Changing a nanobody against an SCP2 domain-containing protein

The target is a bacterial SCP2 domain-containing protein.

Target sequence: MKFSFLLYALKIKIQKAAKKSAEFKEHLKEKNFTLVIKTADGKRGRFFTFLNGDVISKKGDDTNANVSLIWKDADSAFKIMASGNNEETMKALQNGILKLEGDAQLALWFTGTIKMMMKA

Starting nanobody, with both chains numbered sequentially: EVQLQASGGGLVQAGGSLRLSCAASRSISGFVAVGWYRQAPGKQRELVASIYSDGKIEYPDSVKGRFAISRDNAENTVYLQMNSLKPEDTAVYYCNTQVVFGPDFWGQGTQVTVSS

Here is the predicted structure of the unmutated complex.
């Protein structure tokens, strides 16, 4: 529940940033692809499709996604993503709590885009 | 915290070769990207080479065909073989690792100077 809401909130933040900042909108035009963030059991997830500066996002999986970020479970995903603690994500990748499948460059672009949006 | 130490720089004549090494304080097999960047005085830091976790390797046109990146996961080390060096390759070279949602980890740089 919390994980699904966090992903929905992320969708809303990206869409709002694209409306308020021409600079961010131009950044979004750099890549056209679909990324999914989901749990390993396939019960929870959300995809994000970037196309010509627009972002479309819906609950669920997309089997044609260019890249997937796969969390062991929703509680771990929420705790780590909500913390904003970048080192916790590194540890999750190293210990298998988070897995990346597909295009690694697009995954890095996606997370760099989130950092730009949040100005962390 | 990942600590990275770059070494192998030095002074070399144009046309020469150098091999840079980057030792990591922990395993590099789990990172999404490992790579090399360089920064010449008064210029922005630029990508030189990167290995991604999906197996792809990236080089900018300025070094493609002359530089080769590799890694040794058992030794937690990333290498940059630099051949056919030009004076324009003069810079401080830094190694870097990246994770999704995590910080980039940067090493201390090593100076490469290519004389004409």
């Amino acid at each position: 529940m919390k994980f699904s809401f966090l992903l929905y909130a992320l969708k809303i933040k990206i869409q709002k940033a694209a409306k308020k900042s021409a600079e961010f909108k131009e950044h979004l035009k750099e890549k056209n692809f679909t990324l999914v963030i989901k749990t390993a059991d396939g019960k929870r997830g959300r995809f994000f499709t970037f196309l010509n500066g627009d972002v479309i996002s819906k609950k669920g999986d997309d089997t044609n996604a260019n890249v997937s970020l796969i969390w062991k479970d929703a509680d771990s995903a929420f705790k780590i993503m909500a913390s904003g603690n970048n080192e916790e994500t590194m540890k999750a990748l190293q210990n298998g709590i988070l897995k990346l499948e597909g295009d690694a460059q697009l995954a890095l672009w996606f997370t760099g885009t989130i950092k730009m949006m949040m100005k962390a | 915290e990942v600590q990275l130490q770059a070494s192998g720089g030095g002074l070399v004549q144009a046309g020469g070769s150098l091999r840079l090494s980057c030792a990591a304080s922990r395993s590099i097999s789990g990172f999404v990207a490992v790579g090399w960047y360089r920064q010449a005085p008064g210029k922005q830091r630029e990508l030189v080479a990167s290995i991604y976790s999906d197996g792809k390797i990236e080089y900018p046109d300025s070094v493609k065909g002359r530089f080769a990146i590799s890694r040794d996961n058992a030794e937690n080390t990333v290498y940059l073989q630099m051949n056919s060096l030009k004076p324009e390759d003069t810079a401080v070279y830094y190694c870097n690792t990246q994770v999704v949602f995590g910080p980039d980890f940067w090493g201390q740089g090593t100076q490469v100077t290519v004389s004409s």

All structures and binding outcomes here come from computation, not measurement.

1. The binder's V99, in CDR3, rests against the target's M90 and L93, so what does the extra carbon of V99I do? The design is predicted to bind much more tightly and becomes the incumbent, the design on which further changes are made. I99 keeps both partners and adds target T89, while the binder's F101 gains a backbone hydrogen bond to target T111. Isoleucine probably fills this largely nonpolar stretch of helix better.

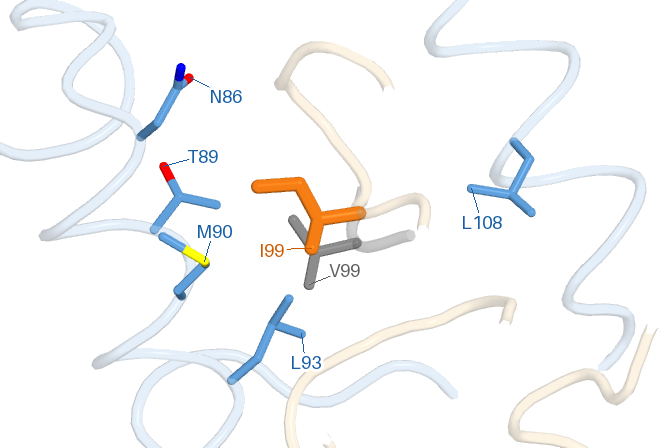
V99I beside target T89, M90 and L93, with the old side chain gray, the new one orange and target residues blue. Only one of the repeated predictions is pictured each time, with dashes for its possible hydrogen bonds; the text follows the consensus of the predictions, so the two can differ.

2. What if V34F enlarges a CDR1 residue with no lasting target contact, while I99V trims the side chain touching target T89, M90 and L93? Predicted binding is much weaker, and the incumbent stays. The nanobody cannot be placed reliably on the target. Undoing step 1 probably contributes, and the effect of V34F cannot be separated from it.

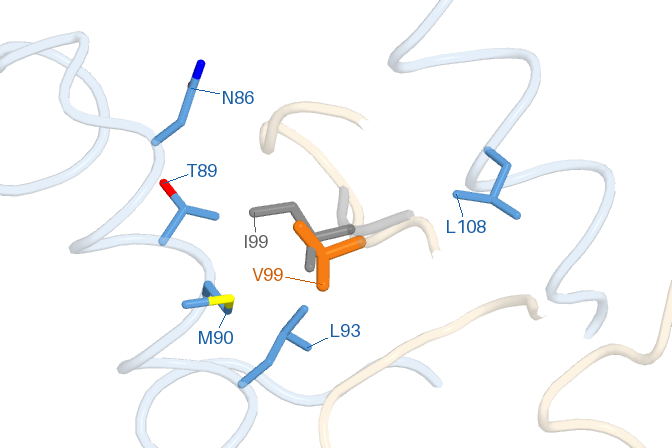
I99V, shown with target T89, M90 and L93.

3. The binder's S29 in CDR1 grazes target Q94, and its Y52 in CDR2 lies against target Q105 and L108. How do S29N and Y52W fare together? The pair is predicted to bind much more weakly and is dropped. No trustworthy bound arrangement emerges, so there are no contacts to tell us which change is responsible.

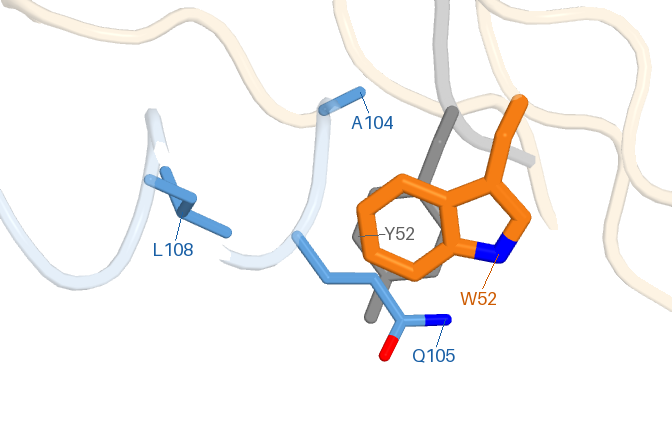
Y52W near target A104, Q105 and L108.

4. What happens when Y52F removes the hydroxyl from the ring beside target Q105 and L108, and V100I enlarges a CDR3 valine touching target L69, L93 and A107? The design is expected to bind much more weakly, so neither change is kept. F52 touches target A104, Q105 and L108, and I100 meets target T89, L93, A107 and T111. Meanwhile the binder's I99 loses target T89 and L93, and its D104 loses a salt bridge to target K115. A shifted CDR3 or the missing hydroxyl could be the cause.

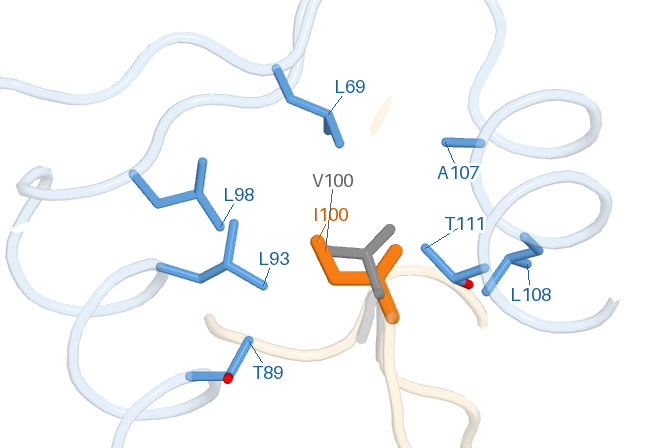
V100I among target L69, T89, L93, A107 and T111.

5. The binder's F31, in CDR1, leans on target M90. What comes of exchanging its ring for a branched chain with F31I? Binding is predicted to be much weaker, and F31 stays. I31 still touches M90, while, among other shifts, the binder's V100 trades target L69 for T111. Branching near the backbone may suit this loop poorly, but the contacts do not explain so large a loss.

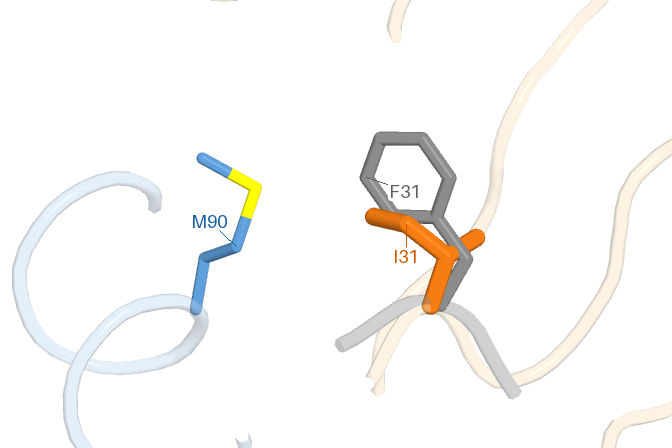
F31I next to target M90.

6. The binder's V100 still touches target L69, L93 and A107, so what should we expect from V100L? This design is predicted to bind more tightly and becomes the incumbent. The new leucine meets target T89, A107, T111 and the target's own L100. The binder's F101 moves from target L69 onto T111 and I114, and its Y52 gains a hydrogen bond to target Q105, although its I99 loses target T89 and L93. Leucine's longer reach seems to seat CDR3 better overall.

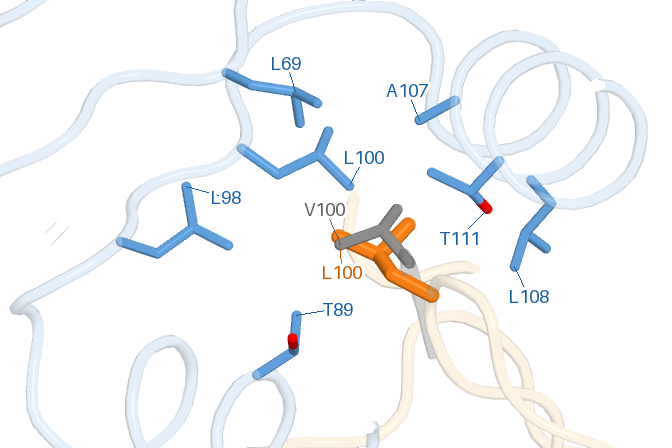
The binder's V100L among target T89, L100, A107 and T111.

7. How does F31M, with a flexible, unbranched chain, compare with the ring against target M90? Predicted binding is about the same, and the incumbent keeps F31. M31 only brushes M90. Taken with step 5, this suggests that side-chain shape matters more here than close contact with M90, though the two steps start from different incumbents.

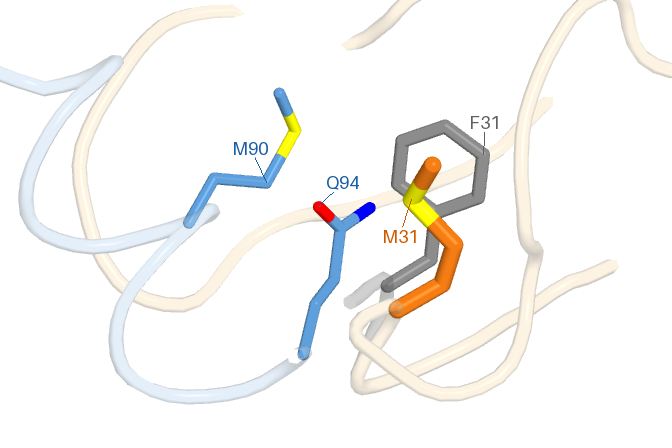
F31M with target M90 and Q94.

8. The binder's G102, in CDR3, makes a backbone hydrogen bond to target K115. What follows when G102Q gives it a side chain? The variant is predicted to bind much more weakly and is set aside. Q102 lies against target N86, and the bond to K115 is gone. Glycine probably allows a backbone shape or close approach that glutamine cannot match.

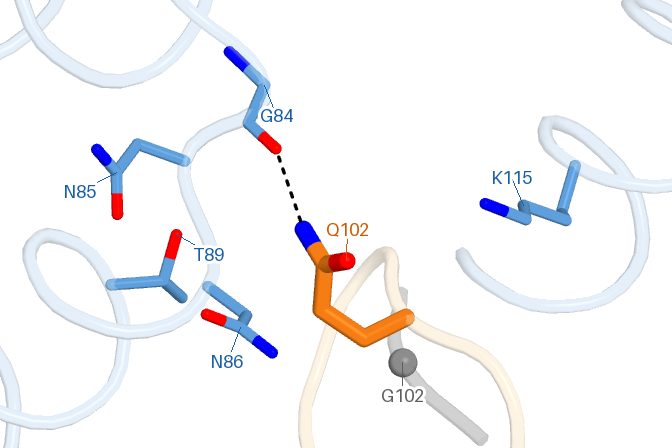
G102Q near target N86, T89 and K115.

9. Next door, the binder's F101 touches target T111 and I114 and has a backbone hydrogen bond to T111. What does the small, polar replacement F101S do? Predicted binding hardly moves, and F101 is retained. S101 hydrogen-bonds to target N86 and touches T89, while the binder's L100 takes over the backbone bond to T111. These new contacts may offset the loss of the ring.

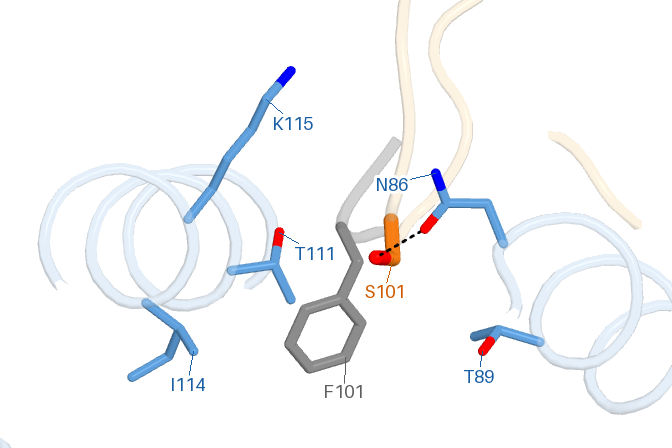
F101S with target N86, T89, T111 and I114.

10. The binder's Y52 now sits against target A104, Q105 and L108 and hydrogen-bonds to Q105. What does Y52W do alone? It is predicted to bind more weakly, so tyrosine stays. W52 keeps the same neighbors without the hydrogen bond, and the backbone bond to target T111 passes from the binder's F101 to its L100. A larger ring apparently does not make up for the hydroxyl.

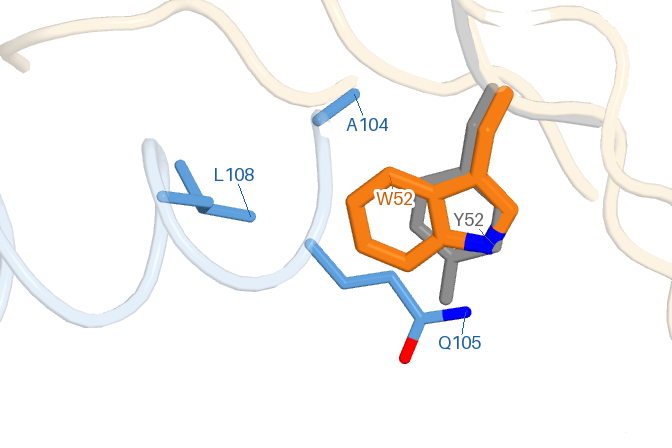
Y52W beside target A104, Q105 and L108.

11. The binder's D54, in CDR2, touches target A104 and hydrogen-bonds to its backbone, but also lies near the negative charge of target D103. What does neutralizing it with D54N bring? Binding is expected to be about the same, and D54 remains. N54 bonds to the backbone of target G102 instead, and the contacts lost include the salt bridge from the binder's K56 to target D103. Relief from repulsion may be cancelled by those losses.

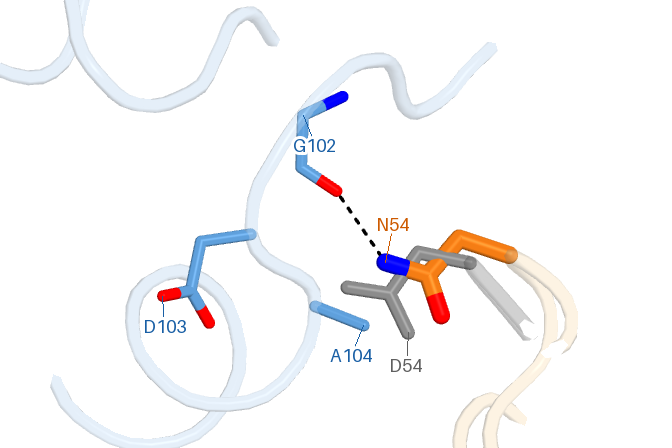
D54N beside target G102, D103 and A104.

12. Two binder serines make only glancing contact, S29 with target Q94 and S53, in CDR2, with target L100 and A104. What happens with S29N and S53I together? The pair is predicted to bind more tightly, and both changes enter the incumbent. N29 settles against Q94 and I53 against target L93 and L100, although the binder's S27 loses a backbone hydrogen bond to Q94. Covering the leucines and reaching Q94 could each help, so neither change gets sole credit.

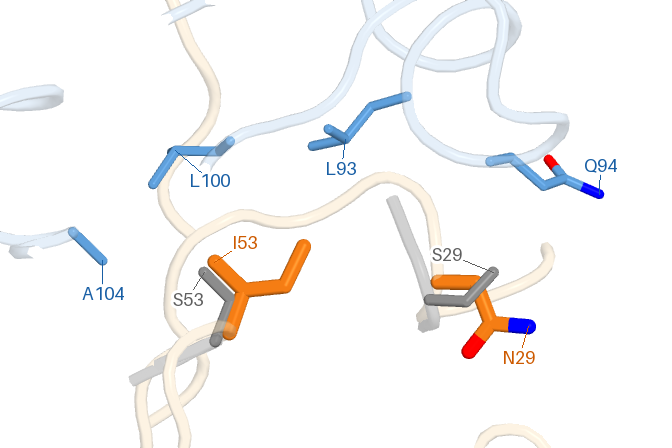
S53I and S29N with target L93, Q94, L100 and A104.

13. Suppose D54N again replaces the aspartate bonded to target A104, this time with P103Q at a CDR3 proline that skims target N86 and K115. Where does that leave the design? It is predicted to bind much more weakly, and the incumbent stands. N54 bonds to the backbone of target G102, Q103 just grazes K115, and the binder's V2, V32 and I53 lose target M90, A104 and L100, respectively. Since D54N made little difference earlier, the loss of proline's rigidity is a plausible cause, but P103Q is not tested alone.

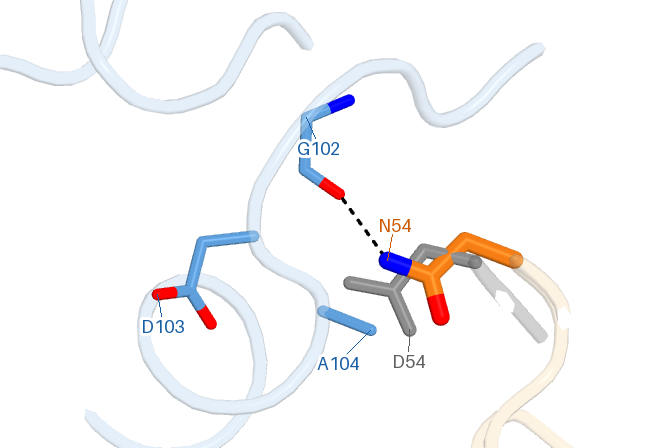
D54N, shown with target G102, D103 and A104.

14. In CDR1, the binder's N29 touches target Q94 and its V32 touches target L100, A104 and L108. What do the more hydrophobic N29L and V32I do? Predicted binding is essentially unchanged, and neither is carried forward. L29 stays on Q94, while I32 meets target L93 and L108. The binder's I53 loses L93, and its L100 gains target L69 and T89. The packing seems to be redistributed without net benefit.

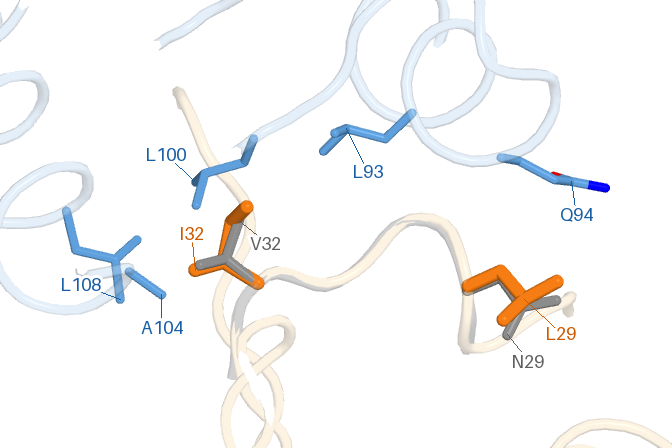
V32I and N29L with target L93, Q94, L100, A104 and L108.

15. What if V32E puts a carboxylate where that valine meets target L100, A104 and L108? The design is predicted to bind much more weakly, and V32 is kept. The modelled complex is too uncertain to yield contacts. A likely reason is the cost of burying a charge among nonpolar side chains.

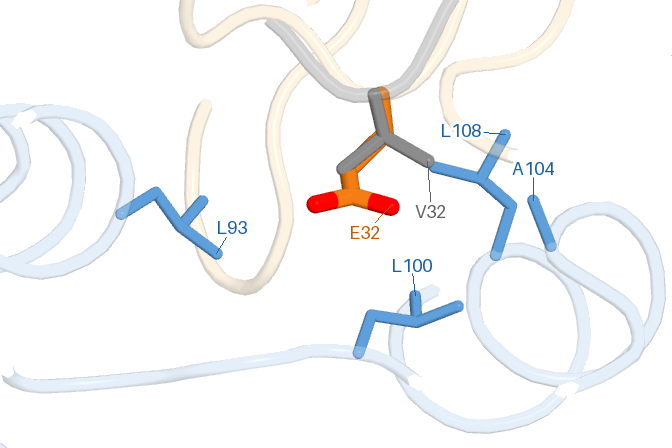
V32E near target L100, A104 and L108.

16. Glutamate can accept hydrogen bonds, so how does Y52E fare in place of the tyrosine that bonds to target Q105 and covers A104 and L108? Much weaker binding is predicted, and the change is rejected. E52 touches only A104, while the binder's I53 loses target L100 and its D54 loses the bond to the A104 backbone. Losing the ring probably hurts, as may adding negative charge near the binder's D54 and target D103.

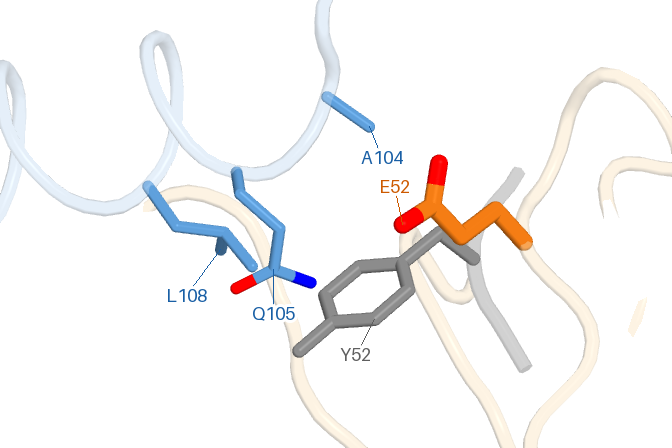
Y52E beside target A104, Q105 and L108.

The best design overall is the incumbent from step 12, which carries S29N, S53I, V99I and V100L and is predicted to bind much more tightly than the starting nanobody.

Final sequence: EVQLQASGGGLVQAGGSLRLSCAASRSINGFVAVGWYRQAPGKQRELVASIYIDGKIEYPDSVKGRFAISRDNAENTVYLQMNSLKPEDTAVYYCNTQILFGPDFWGQGTQVTVSS

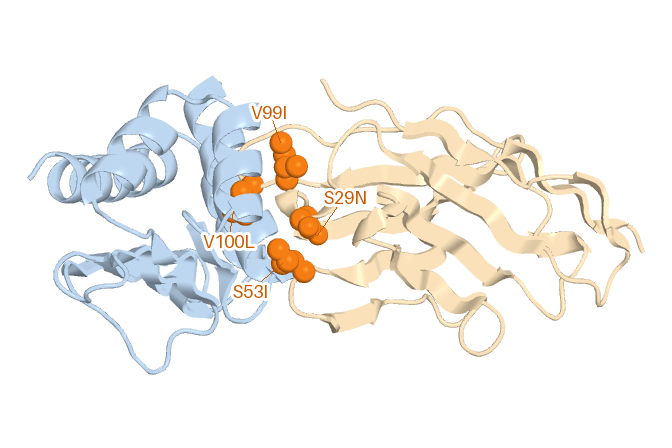
The whole final complex, with the target pale blue, the binder pale orange and the side chains that differ from the start as orange spheres.

What, then, does this target want? The predictions favor well-fitted hydrophobic side chains across the surface formed by its M90, L93, L100, A107, L108 and T111. On the binder, that means isoleucine at 99, leucine at 100 and a nonpolar residue such as valine at 32, with I53 and N29 favored as a pair. They also favor tyrosine at binder position 52, which offers both a ring and a hydrogen bond to target Q105, and glycine at 102. There is more freedom elsewhere on the binder: 31 accepts phenylalanine or methionine, 101 phenylalanine or serine, and 54 aspartate or, as a lone change, asparagine.

The predictions argue against giving the binder glutamate at 32 or 52, tryptophan at 52, isoleucine at 31 or glutamine at 102. V34F, Y52F, V100I and P103Q deserve caution too, though each appears only as part of a pair predicted to bind much more weakly.